Target, a bacterial cupin type-2 domain-containing protein (possibly a single domain of it): MPSQRPGPRSARQPEVCRADAARVLMAGDEMARVYFWTDRLVFSVTEIPPGGRSSRDPGHKGADEVAYVIKGTLVIEFPKLQRWEHLGPGDAIVIPENQPHTAINPGGELAVSVWATAPQLGYEIEDLTGVPSPKGDS

Starting binder, a nanobody (VHH): QVQLQESGGGLVQAGGSLRLSCAASAAIFSSSIMGWYRQAPGKERAAAAAAISDNNPSAADSVKGRFTISRDNAKNTVYLQMNSLKPEDTAVYYCAAFGLGVDSPAYWGQGTQVTVSS

Structure prediction before any mutation:
Amino acid sequence: MPSQRPGPRSARQPEVCRADAARVLMAGDEMARVYFWTDRLVFSVTEIPPGGRSSRDPGHKGADEVAYVIKGTLVIEFPKLQRWEHLGPGDAIVIPENQPHTAINPGGELAVSVWATAPQLGYEIEDLTGVPSPKGDS
Amino acid sequence: QVQLQESGGGLVQAGGSLRLSCAASAAIFSSSIMGWYRQAPGKERAAAAAAISDNNPSAADSVKGRFTISRDNAKNTVYLQMNSLKPEDTAVYYCAAFGLGVDSPAYWGQGTQVTVSS
Repeated sequence: MPSQRPGPRSARQPEVCRADAARVLMAGDEMARVYFWTDRLVFSVTEIPPGGRSSRDPGHKGADEVAYVIKGTLVIEFPKLQRWEHLGPGDAIVIPENQPHTAINPGGELAVSVWATAPQLGYEIEDLTGVPSPKGDS
Repeated sequence: QVQLQESGGGLVQAGGSLRLSCAASAAIFSSSIMGWYRQAPGKERAAAAAAISDNNPSAADSVKGRFTISRDNAKNTVYLQMNSLKPEDTAVYYCAAFGLGVDSPAYWGQGTQVTVSS
């Protein structure tokens, strides 16, 4: 929900976002399908090709971020902690606020993971795409 | 058998334009997010340049405003329009397709050379 809030009588309804309708963003070698970007949740599925890595995420004030690995191997590097965590299919991680991190695929197959950040990333999806969002998401 | 076929590369002067094309089979095109990666001389890995789903494009920060990705569903083809080219855009450009399903494979083209002279 970039910069907008629902009106006092907004009647939100359940929404389906089909995989081919998700908004695609790129961050380094990462391709992210963003399904929902609301004032309470950002939800996406990411794909990192073999040997690839995301751009460095600076971390998010006031938000937790979780990831769940669907396919392949995902390594998450935490430069402030001088740590990295290896995740395989079925593994999950929570990343607390203000933890810079980079997602890395050291393996030979596509790495696919689900990501959620709550309550939000603190910026607009337009800041990442350069393409205006459809108007009115309240 | 080649599943993605790039074309449109070549030599261009700085400030010029090129349009790359990537033709895919109908099956790959309909079930994948399509993207362009590039590998510059002396670099160890490709970096993403742009990607597109059916209804939205995205471009990497280094090329935003200069490169536009688009698709023609009737031709199962994705285009990369590259404008205001700079010598640092010199690279082999690879078309890639990443399947939407959990078990879907990734496909890569053979690459097309883009050389931008100063």

The site centered on target residues A19 to R33, a stretch that runs from a short helix through the R23–M26 strand and the D29 loop into a strand carrying M31 and R33. Nearby lay E47, P49, P50, I70, K71 and L110. In the starting design, the binder's CDR2 lay along the R23–M26 strand, CDR3 reached target A19, M31, I70 and L110, and framework residues Y37 and R45 met target D29. Residues are numbered sequentially along each chain, without an antibody numbering scheme.

All structures and binding effects described here were computed, and none was measured in an experiment. Each variant was made from, and compared with, the best design up to that point, called the parent.

A106V, in CDR3, gave a predicted gain in binding. The alanine had made no consistent contact with the target, whereas the valine packed against target L110. Binder F98 lost its own contact with L110 and W108 lost target P49, while S53 and S58 both gained packing on target V24. The larger aliphatic side chain probably bridged a gap to the leucine that a methyl group could not span. This variant became the parent.

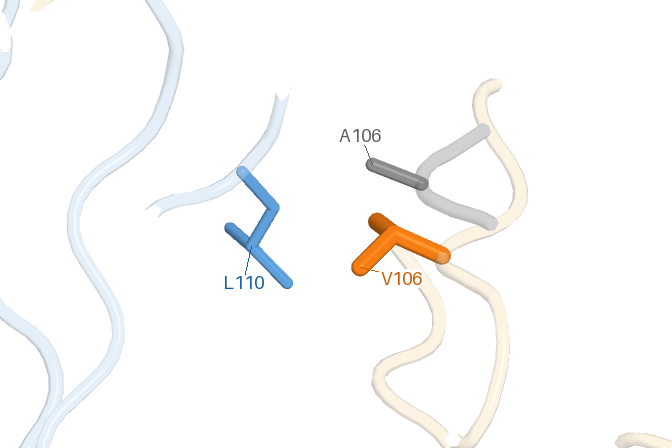
A106V beside target L110, with the old side chain in gray, the new one in orange and target residues in blue. The close-ups each come from a single predicted structure, whose polar contacts are dashed; a bond that most other predictions lack is treated as absent in the text.

S58T, in CDR2, was predicted to diminish binding. The serine had packed on target V24 and L25 and hydrogen-bonded to the backbone of M26. With threonine, the complex could not be modelled reliably, so there were no new contacts to compare. Threonine keeps the hydroxyl but adds a methyl branch, which may have been hard to accommodate in the loop as it stood, next to binder P57. The parent was kept.

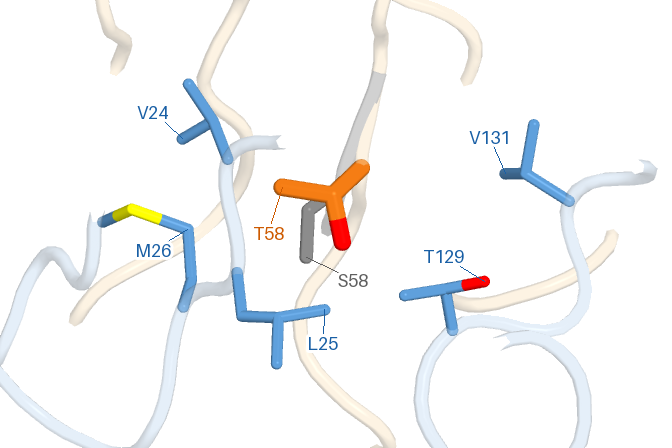
S58T with target V24, L25, M26, T129 and V131.

S32T, in CDR1, brought a large predicted loss and was dropped. The serine had no regular partner on the target, and the variant had no dependable bound structure, so contacts did not explain the result. One possibility is that the added branch disturbed CDR1 next to binder I33, which lay against target V24 and R33 in the starting design.

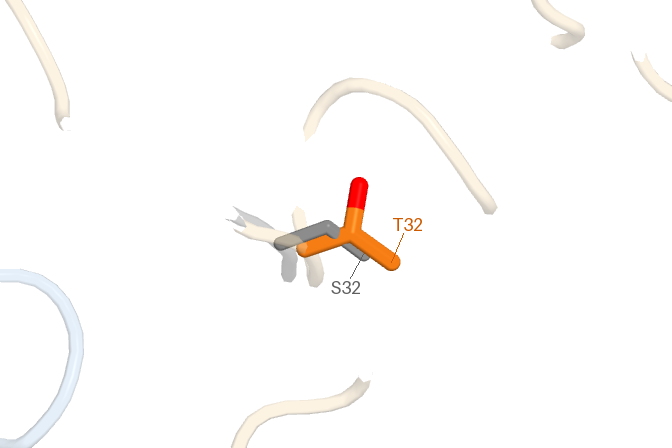
S32T, with no target residue near enough to be drawn.

P57T and S58T, made together in CDR2, were predicted to boost binding. Position 57 stayed at the margin: the proline had grazed target V24, T129 and V131, and the threonine grazed V24 and V131. T58 packed along target V24, L25 and M26, where the serine had packed on V24 and L25 and hydrogen-bonded to the M26 backbone. Elsewhere, binder Y37 traded target P49 for packing on D29, R45 left target G51 and hydrogen-bonded to the P50 backbone, and A47 took over from A51 against target M26.

Since S58T alone had been a predicted loss, its effect depended on its neighbor. Removing the rigid proline may have let the backbone adjust enough to seat the branched side chain on the target strand. P57T was not tested alone, and both mutations were carried forward.

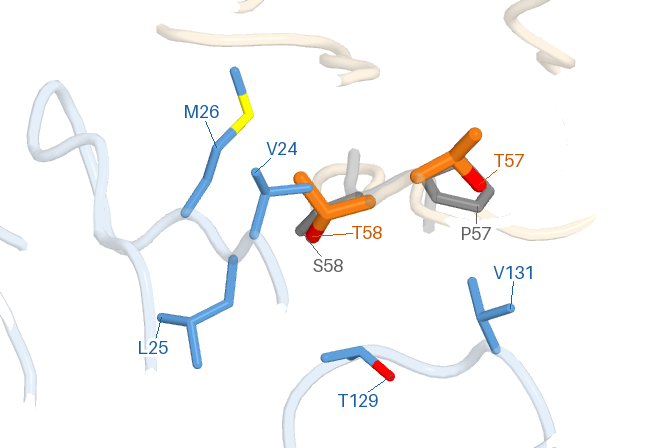
P57T and S58T with target V24, L25, M26, T129 and V131.

S30N, in CDR1, left predicted binding essentially unchanged. Neither serine nor asparagine made lasting contact with the target, as would be expected for a polar swap outside the interface. Binder Y37 regained target P49 and the A47 backbone formed a hydrogen bond to target D29, with no evident net benefit. The parent retained S30.

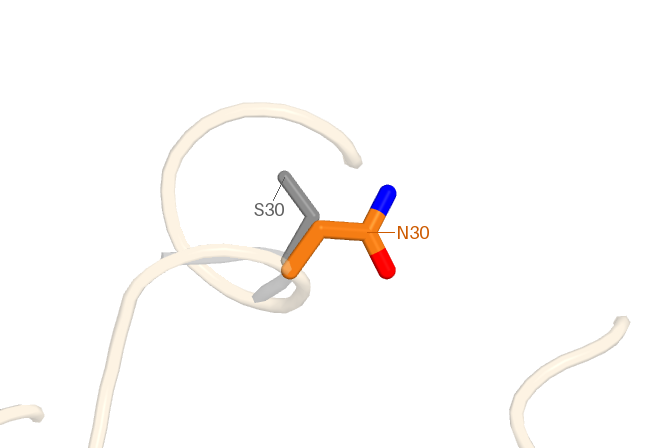
S30N, which has no target residue close enough to show.

For I52Q, in CDR2, the result was a large predicted loss. The isoleucine had packed against target D20. The glutamine instead packed on target R23 and V24 and hydrogen-bonded to the backbone of A22 and V24. Binder N56 lost its hydrogen bonds to those same residues, and A50 lost its packing on target M31. The new amide seems to have competed with N56, so its bonds came at the expense of an existing arrangement. The mutation was discarded.

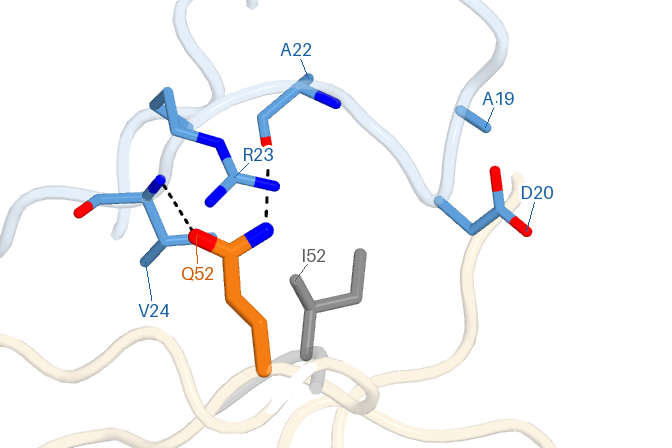
I52Q among target A19, D20, A22, R23 and V24.

F98L, in CDR3, produced a predicted gain. The phenylalanine had rested on target M31, E47 and P49; the leucine kept M31 and E47 and exchanged P49 for L110. Binder Y37 picked up P49, the A47 backbone hydrogen-bonded to target D29, and I52 gained packing on target R33, while I33 lost contact with M31. A smaller, more flexible hydrophobe may have fitted between the methionine and the leucine better than a flat ring did. L98 passed into the next parent.

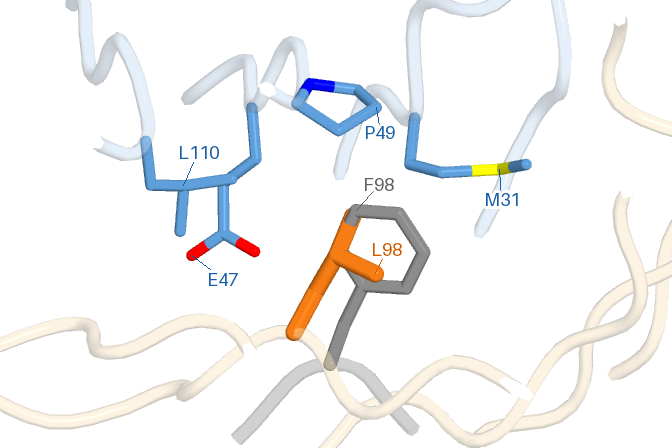
F98L with target M31, E47, P49 and L110.

L100Q, also in CDR3, was predicted to diminish binding sharply. The leucine had packed on target D20 and R33, and the glutamine held on to R33 alone. A new backbone hydrogen bond from binder V102 to target K71 did not compensate. Although aspartate and arginine are charged, their side chains also offer nonpolar carbon surface. Leucine probably covered that surface well, whereas an amide would have paid to shed water without finding a hydrogen-bond partner. L100 stayed.

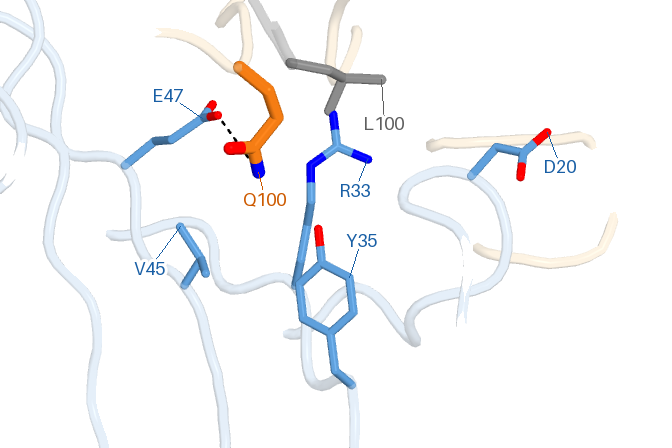
L100Q with target D20, R33, Y35, V45 and E47.

I52L, in CDR2, was predicted to boost binding. In this parent the isoleucine packed on target D20, V24 and R33, and the leucine touched only D20. However, target R23 gained hydrogen bonds from binder N56 and from the backbone of T57. Moving the side-chain branch one carbon away from the backbone may have let CDR2 settle against the target strand, with the benefit arising through neighboring residues. Unlike glutamine, leucine had no polar group to compete with N56. This variant replaced the parent.

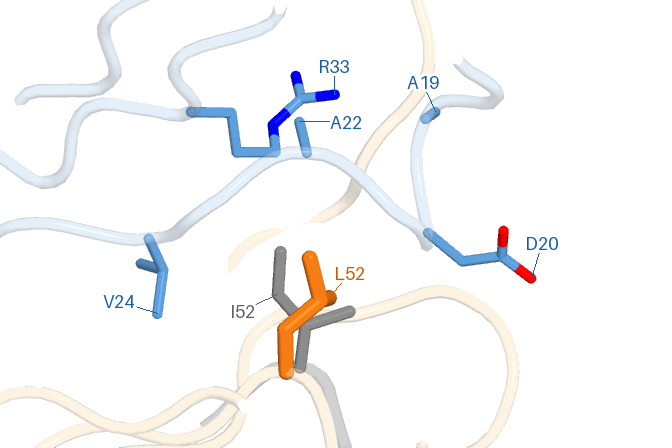
I52L among target A19, D20, A22, V24 and R33.

L98N, in CDR3, led to a large predicted loss and was not kept. The leucine had lain against target M31, E47 and L110, and no trustworthy complex was obtained with asparagine. The two side chains are similar in shape, which suggests that polarity was the problem. Both phenylalanine and leucine had offered M31 a nonpolar surface, which the amide could not.

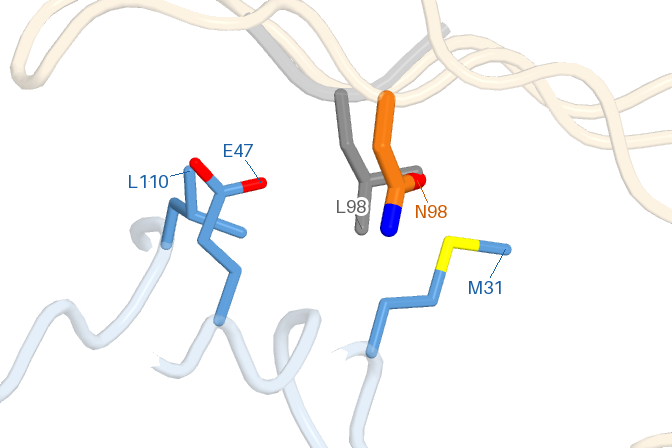
L98N with target M31, E47 and L110.

With L52H, in CDR2, the predicted loss was large. The leucine's packing on target D20 gave way to a model too uncertain for contacts to be read. Histidine is polar and carries a rigid ring, and either property could have unsettled the nearby hydrogen bonds of N56. Together with I52Q, this pointed to a preference for an aliphatic side chain here. The parent kept L52.

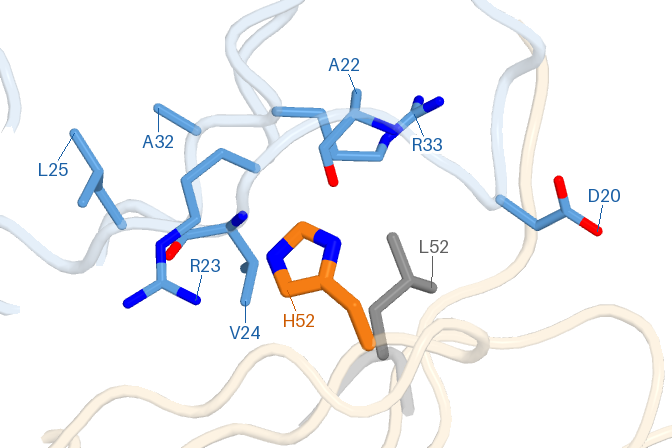
L52H laid onto the parent's pose, with target D20, A22 to L25, A32 and R33.

The CDR2 pair N56D and T57I was predicted to diminish binding greatly, and neither mutation was retained. N56 had hydrogen-bonded to target R23 and to the backbone of A22 and V24, and had packed on R23 and V24. The T57 backbone had also bonded to R23. The variant could not be placed on the target with confidence. Aspartate might seem a good match for an arginine, but it cannot donate a hydrogen bond to a backbone carbonyl, and it would bring negative charge toward target D20. Isoleucine could also have altered the loop, so the loss could not be assigned to either mutation.

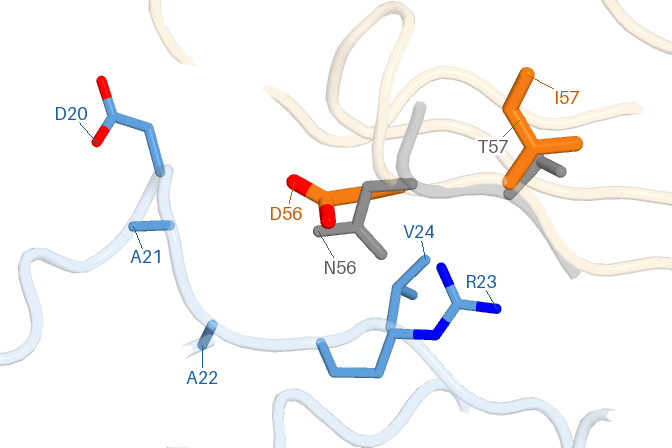
N56D and T57I laid onto the parent's pose, with target D20, A21, A22, R23 and V24.

A50I, in CDR2, caused a large predicted loss. The alanine had packed on target M31, and the isoleucine variant yielded no reliable binding pose. Since a methyl group already reached the methionine, there was probably no room for a bulky branched side chain. This differed from position 106, where the alanine had fallen short of the target before it was enlarged. A50 remained.

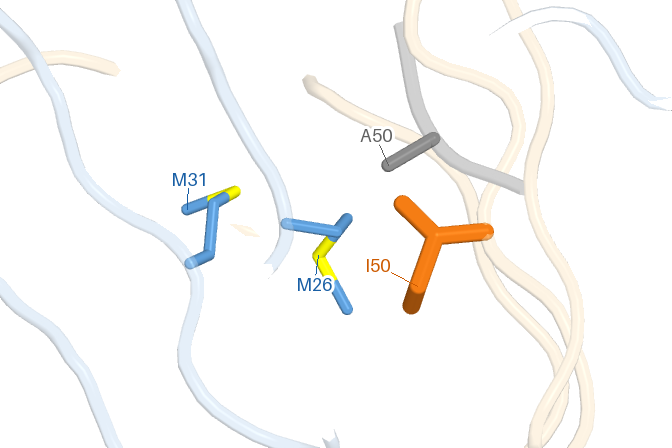
A50I beside target M26 and M31.

Combining N56Q in CDR2 with L100F in CDR3 gave a large predicted loss. In the parent, N56 made its hydrogen bonds to target A22, R23 and V24, while L100 packed on target A19, D20 and R33 and bonded to R33 through its backbone. The variant's placement was too uncertain to show what survived. An extra methylene could have pushed the amide past its partners, or the ring could have crowded the space the leucine had filled. The two effects were not separated, and both mutations were dropped.

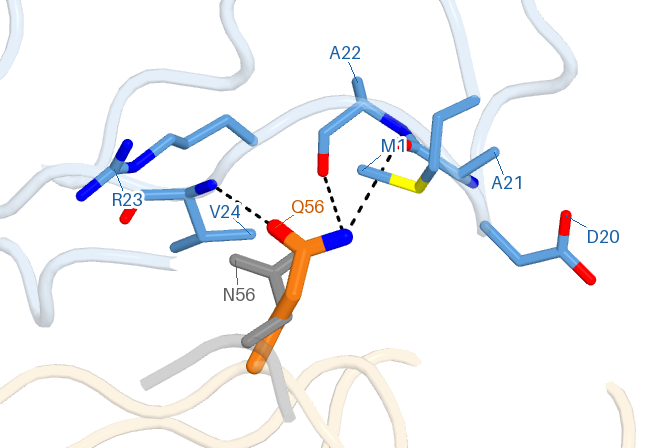
N56Q with target M1, D20, A21, A22, R23 and V24.

T57Q, in CDR2, was predicted to diminish binding. The backbone of the threonine had hydrogen-bonded to target R23, whereas the glutamine only brushed V24, and binder N56 lost its bond to R23 too. Glutamine has the same backbone groups, so the effect was probably indirect: the short, branched threonine may have held the loop in a shape that presented both residues to the arginine. The parent was unchanged.

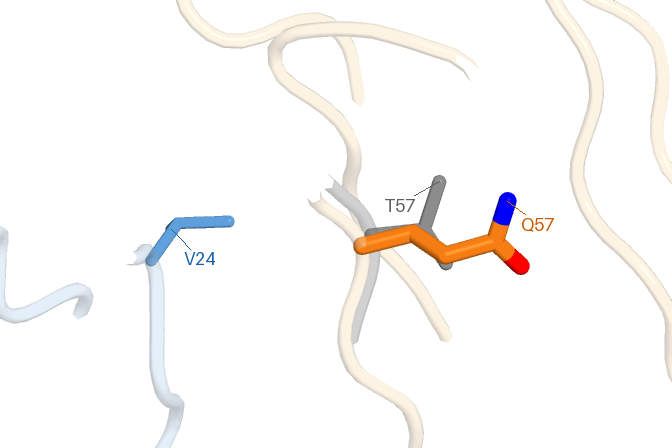
T57Q next to target V24.

The best design overall was the I52L variant, which carried I52L, P57T, S58T, F98L and A106V. It showed a large predicted gain over the starting nanobody, and its interface was modelled with confidence.

Final sequence: QVQLQESGGGLVQAGGSLRLSCAASAAIFSSSIMGWYRQAPGKERAAAAAALSDNNTTAADSVKGRFTISRDNAKNTVYLQMNSLKPEDTAVYYCAALGLGVDSPVYWGQGTQVTVSS

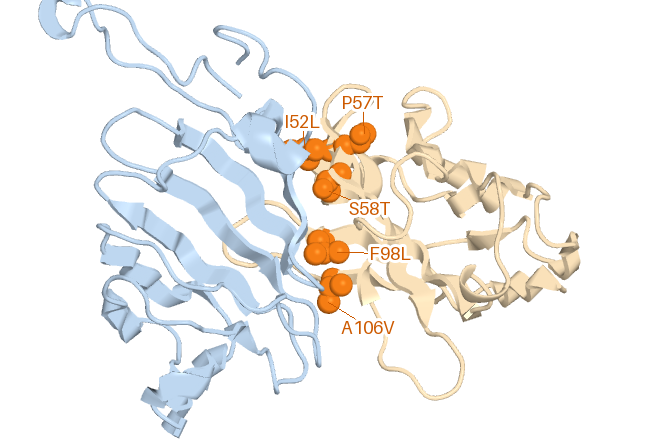
The final complex, with the target in pale blue, the binder in pale orange and side chains that differ from the start as orange spheres.

Taken together, the predictions favored a binder whose CDR2 fitted closely along target A22 to M26. Binder N56 supplied a short amide for hydrogen bonds to A22, R23 and V24, the T57 backbone engaged R23, and T58 packed along V24 to M26 and bonded to the M26 backbone. Position 52 did best as leucine, and A50 was best left small against target M31. In CDR3, the predictions favored moderately sized aliphatic side chains: L98 on target M31, E47 and L110, L100 on A19, D20 and R33, and V106 on P50 and L110. Further support came from binder I33 on target V24 and R33, framework Y37 on D29, M31 and P49, and backbone hydrogen bonds from D103 and S104 to target K71.

The predictions disfavored polar side chains at binder positions 52, 98 and 100, even beside charged target residues, as well as bulk at 50, glutamine at 57, threonine at 32, and threonine at 58 while proline remained at 57. Both variants that replaced N56 were large predicted losses, and although each carried a second mutation, keeping the asparagine was the safer choice.